# Designing a minibinder against a biotin/lipoyl attachment domain

The target is a bacterial protein containing a biotin/lipoyl attachment domain.

Target sequence: MTTEVNLPQFGMGMTEGTVLAWFKNEGDAVTEDEEIAEIEAEKTTVVVVAPATGLLSKILVQPEETVPVFTALALIEGD

The starting design is a helical minibinder of 68 residues: SLSPEEQDRRAAWANIVRIGREEYRENGTFDPEAFANTPKGQMFGDLLPEFIRDPEMLRRLLEEVLAA

In silico complex, binder last:
Amino acid sequence: MTTEVNLPQFGMGMTEGTVLAWFKNEGDAVTEDEEIAEIEAEKTTVVVVAPATGLLSKILVQPEETVPVFTALALIEGD
Amino acid sequence: SLSPEEQDRRAAWANIVRIGREEYRENGTFDPEAFANTPKGQMFGDLLPEFIRDPEMLRRLLEEVLAA
Repeated sequence: MTTEVNLPQFGMGMTEGTVLAWFKNEGDAVTEDEEIAEIEAEKTTVVVVAPATGLLSKILVQPEETVPVFTALALIEGD
Repeated sequence: SLSPEEQDRRAAWANIVRIGREEYRENGTFDPEAFANTPKGQMFGDLLPEFIRDPEMLRRLLEEVLAA
């Protein structure tokens, strides 16, 4: 099963975010709720967590790229 | 699979706990209601008030903040 890791929207005023860093590499195992990336939104640094346990199979957005909220940042392949 | 809204909730929870742990470490206290009224707390929109309003969610949130 493939799960998209989306750029979260916490509140209505947040429209986009910039990936600052990935804490994981393509091919790494990740666990649900594990911190996997750091982003900047609304001048605040926040983390993205894995929505599922699995393999981080693809990173779709690279550091220093800015994307709208709900953009898929990565893919996790689960059981 | 998790909907985008459920992913938003999980991400907000993780970040509020992370901030709460930092504040508790720095100040010896973390008050979620006071935090919700700050500019940084307002970033989480209605999600933070939702977590505070439900006594079970609030208990779990504070347990995670204090468990660090």

The site spans strands and loops of the target, including hydrophobic P8, F10, V46, V47, V49 and P51 and acidic E32 and D33. All structures and binding effects here come from computer modelling, not measurement. Each mutant is compared with the parent sequence, meaning the best design so far.

## Around the target's T44 and V46

Carrying M43L, the binder is predicted to bind like the starting design. In helix 3, methionine lies against target F10, A41, T44 and V46. Leucine loses V46 but reaches M14 and E42. It keeps F10, A41, T44 and a backbone hydrogen bond to target G11, so either hydrophobic side chain seems to serve. The parent stays.

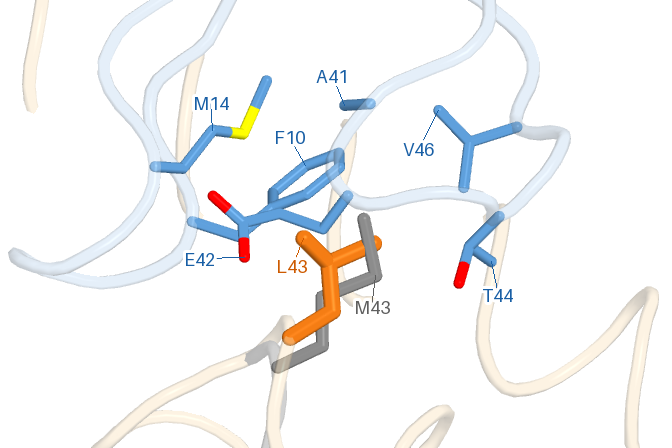
Binder M43L near target F10, T44 and V46, with the old side chain gray, the new one orange and target residues blue. The close-ups each come from a single predicted structure, whose polar contacts are dashed; the text goes by what most predictions agree on, which may be fewer bonds.

The I19F variant is a stronger predicted binder than the parent. Isoleucine in helix 1 makes no steady target contact, whereas phenylalanine reaches target T44 and V46. The larger ring probably covers nonpolar surface that isoleucine leaves open. I19F is carried forward.

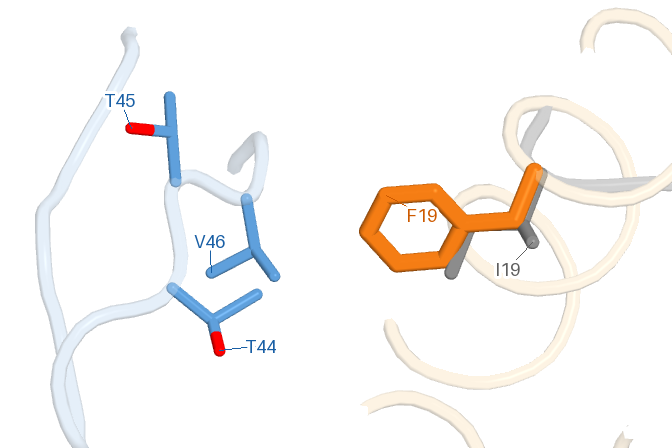
Binder I19F beside target T44, T45 and V46.

## The target's acidic patch

The L2F+R10Q variant is predicted to bind more strongly. In the binder's opening loop, F2 keeps leucine's contact with target P51 and adds E32. In helix 1, arginine's salt bridges to target E32 and D33 give way to glutamine's hydrogen bonds with D33 and the A50 backbone, plus contact with V49. Neither substitution can take sole credit, and both enter the parent.

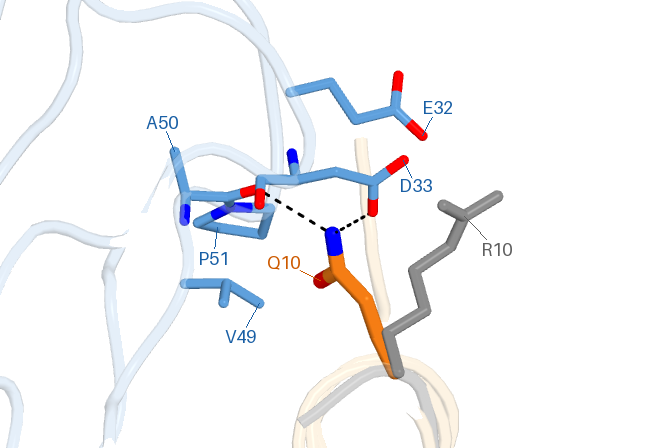
Binder R10Q with target E32, D33, V49 and A50.

When Q10R+R18Y is introduced, predicted binding declines sharply. Binder R10 regains its salt bridges at the expense of glutamine's contacts. Further along helix 1, R18 pairs with target E35 and rests on V47, while tyrosine finds no steady partner. Losing that charge pairing may be costly, though the substitutions are confounded. Both are dropped.

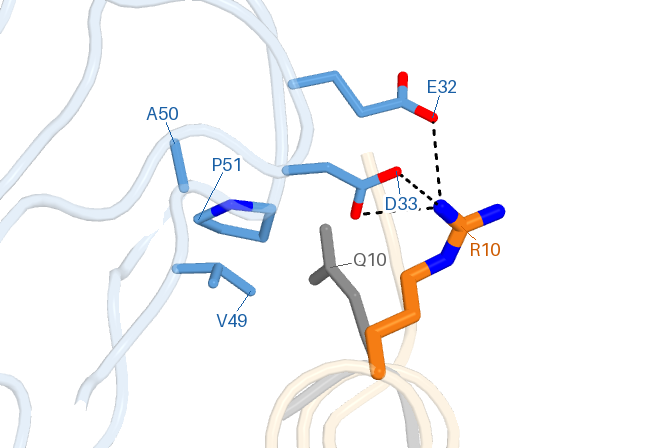
Binder Q10R near target E32, D33 and A50.

Carrying Q10F+F44L, the binder is expected to bind far worse. Phenylalanine at binder position 10 cannot make glutamine's hydrogen bonds and only grazes target D33 and V49. In helix 3, the smaller L44 still meets target F10, but binder A12 loses its contact with that ring. Either substitution could be responsible, and neither is kept.

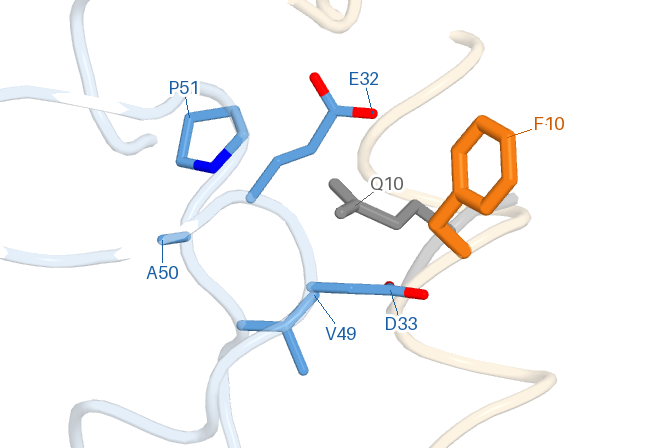
Binder Q10F beside target D33 and V49.

The Q10R+E63R variant is about level with the parent in predicted binding, so the parent stays. Arginine again swaps glutamine's contacts for salt bridges to target E32 and D33, while position 63 in helix 5 makes no steady contact as either residue. Arginine thus appears acceptable at binder position 10, which points to R18Y as the likelier cause of the earlier decline.

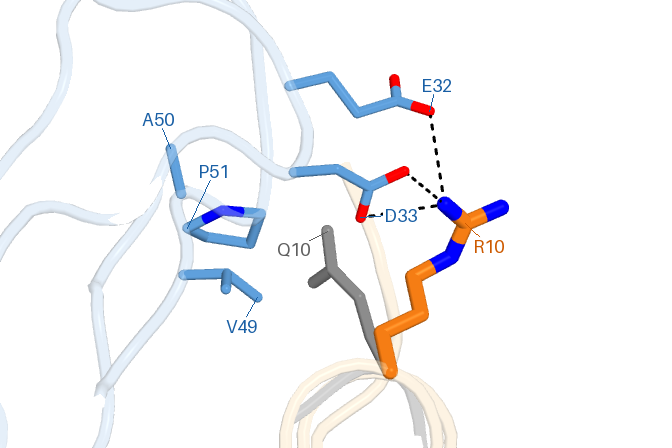
Binder Q10R facing target E32 and D33.

## The target's F10 ring

The F44Y variant is predicted to bind much less strongly and is set aside. Tyrosine still touches target F10, as phenylalanine does, but binder F19 loses target T44 and V46, and binder M43 loses A41. The added hydroxyl may fit poorly in this hydrophobic cluster and displace its neighbors.

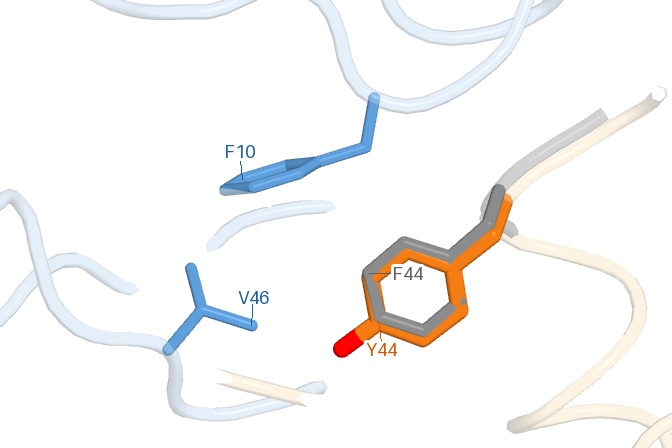
Binder F44Y with target F10 and V46.

## Along the start of the binder

When F2Y+A11P is introduced, modelled binding falls steeply. Binder Y2 keeps target E32 and P51, reaches V49, and adds hydrogen bonds to D33 and the P51 backbone. Binder P11 touches target P8 and F10, as alanine does. However, binder Q7 and Q10 lose hydrogen bonds to the target's N6 backbone and D33, respectively. Proline could distort helix 1, or tyrosine could compete for D33. The pair is dropped.

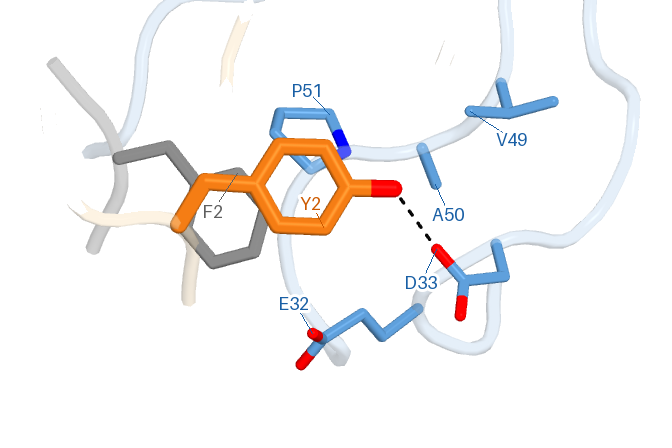
Binder F2Y near target E32, D33, V49 and P51.

Carrying F2L+D8S, the binder is predicted to bind better. Binder L2 keeps target P51 but gives up E32. In helix 1, S8 preserves aspartate's contacts with target P8 and Q9, including the hydrogen bond to the Q9 backbone. Binder P4 now meets target N6 and F70, and binder Q7 hydrogen-bonds to the N6 side chain, although binder M43 loses its backbone bond to G11. The smaller residues may together let the helix settle closer. This becomes the parent sequence.

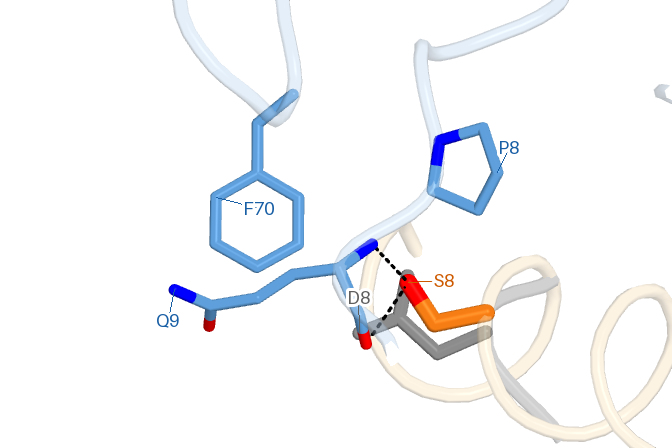
Binder D8S beside target P8, Q9 and F70.

The P4Q variant is much the same as the parent in computed binding and is not adopted. Glutamine touches target N6 and F70 just as proline does, suggesting that this spot at the start of helix 1 does not need proline's ring.

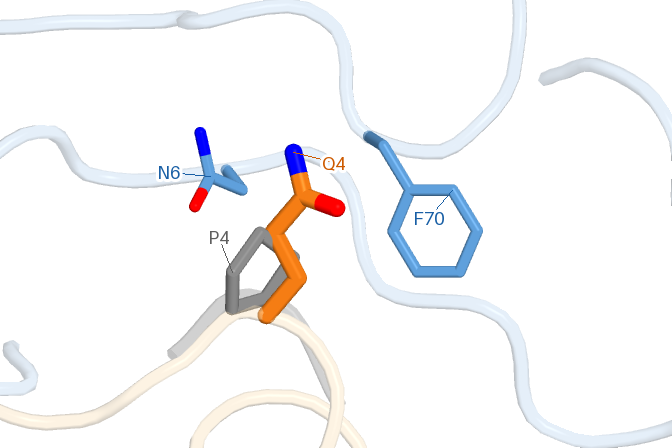
Binder P4Q with target N6 and F70.

The S8L+M43V variant is expected to bind far less strongly. Binder L8 keeps target P8 and Q9 and reaches F10, but cannot donate serine's hydrogen bond, and binder P4 and Q7 lose contacts with target N6. The shorter V43 retains target F10 and T44 but misses A41 and V46. With both regions disturbed, the cause is unresolved, and the parent stays.

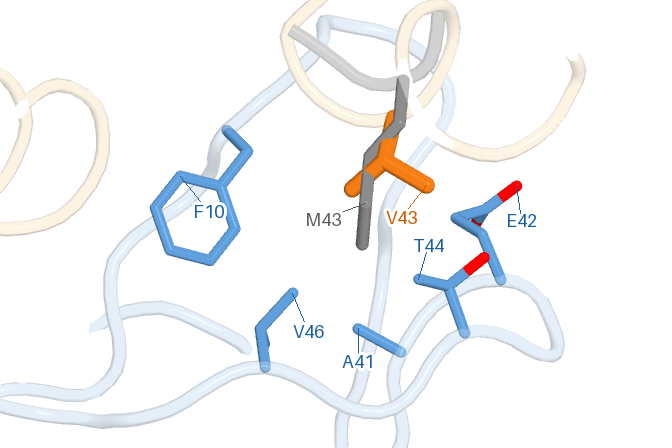
Binder M43V near target F10, A41, T44 and V46.

When S1G is introduced, predicted binding holds steady. The terminal serine only brushes target M1 and T3, and glycine makes no steady contact, so there is apparently little to lose. The parent keeps serine.

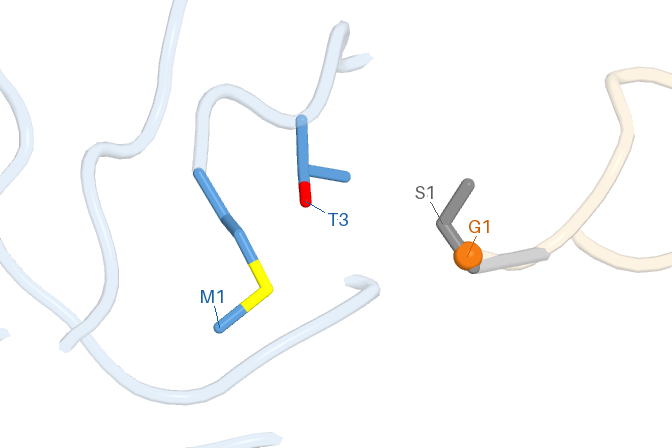
Binder S1G beside target M1 and T3.

## The surface around the target's F10 and V46

Carrying M43L+L47F, the binder is expected to bind like the parent, which is retained. Binder L43 keeps target F10 and T44, exchanging A41 and V46 for E42. In helix 4, F47 takes over leucine's contact with target F10. Sizable hydrophobic residues seem interchangeable here, at least in this combination.

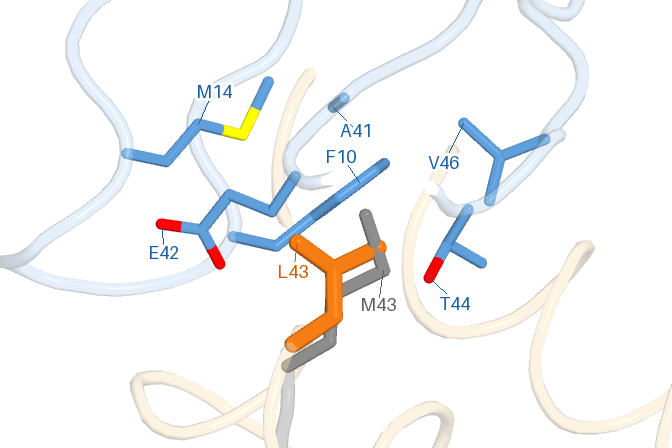
Binder M43L with target F10, E42, T44 and V46.

The A12D+F44Y variant is a much weaker predicted binder and is discarded. Binder A12 in helix 1 sits against target F10, whereas aspartate only skims Q9, F10 and G11. Binder Y44 loses steady target contact altogether. A charge beside the ring is plausibly unfavorable, but F44Y alone already hurts an earlier parent, so the cost of A12D is unknown.

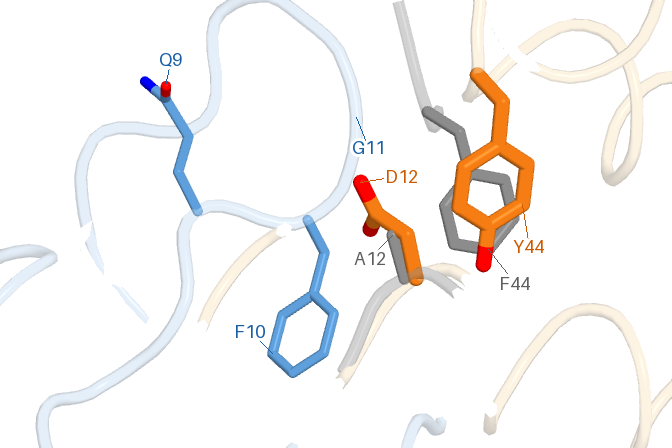
Binder A12D+F44Y around target Q9, F10 and G11.

The M43G+L47S variant is predicted to bind less strongly and is not kept. Glycine gives up all of methionine's side-chain contacts, making only a backbone hydrogen bond to target G11, and serine loses leucine's contact with target F10. Together they likely leave too much hydrophobic surface uncovered.

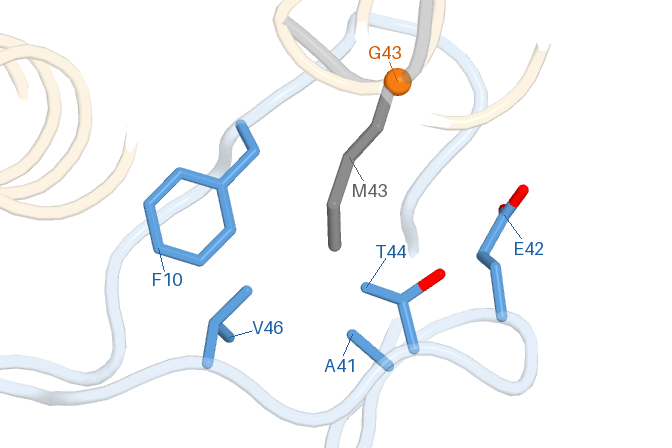
Binder M43G near target F10, A41, T44 and V46.

When Q10Y+N15H is introduced, predicted binding declines sharply, and the parent stands. In the parent, binder Q10 hydrogen-bonds to target D33 and the A50 backbone, while N15 in helix 1 lies against target V46 and V47 and bonds to the V47 backbone. The mutant has no reliably modelled placement, so its contacts cannot explain the result.

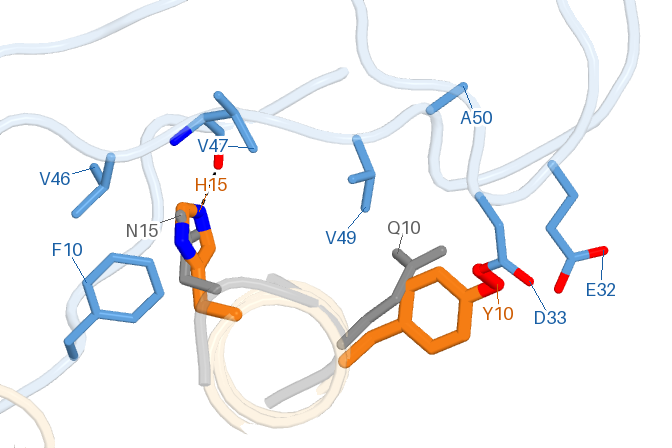
Binder Q10Y+N15H with target D33, V46, V47 and A50.

## What this target wants

The best design overall is the F2L+D8S mutant, which differs from the start by D8S+R10Q+I19F. Its interface is modelled with confidence, and it is predicted to bind far better than the starting design.

Final sequence: SLSPEEQSRQAAWANIVRFGREEYRENGTFDPEAFANTPKGQMFGDLLPEFIRDPEMLRRLLEEVLAA

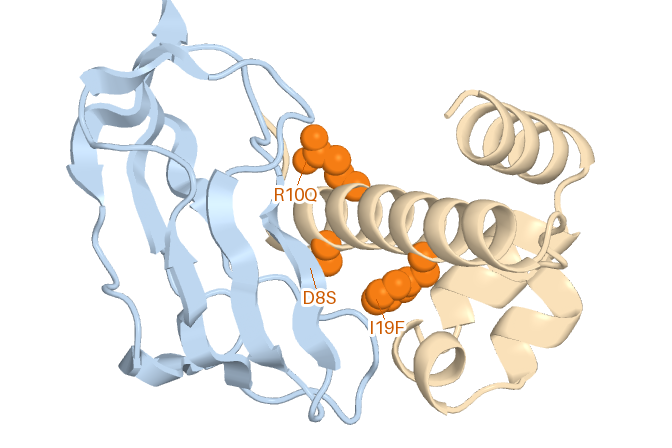
The final complex, with the target pale blue, the binder pale orange and side chains that differ from the start as orange spheres.

The predictions favor hydrophobic cover over target F10 and V46. On the binder, that means phenylalanine at 19 and 44, methionine or leucine at 43, and leucine or phenylalanine at 47, with small alanines at 11 and 12.

Along helix 1, they favor polar side chains that reach the target's backbone: binder Q7 to E4 and N6, S8 to Q9, Q10 to A50 and N15 to V47. Arginine also appears acceptable at binder position 10, and R18 seems worth keeping. Binder positions 1 and 4 tolerate the substitutions tried.

The clearest substitution to avoid is F44Y. With less certainty, because they are tested only in pairs, the predictions also disfavor short side chains at binder positions 43 and 47, aromatic residues at 10, 15 and 18, leucine at 8 or 44, tyrosine at 2, proline at 11 and aspartate at 12.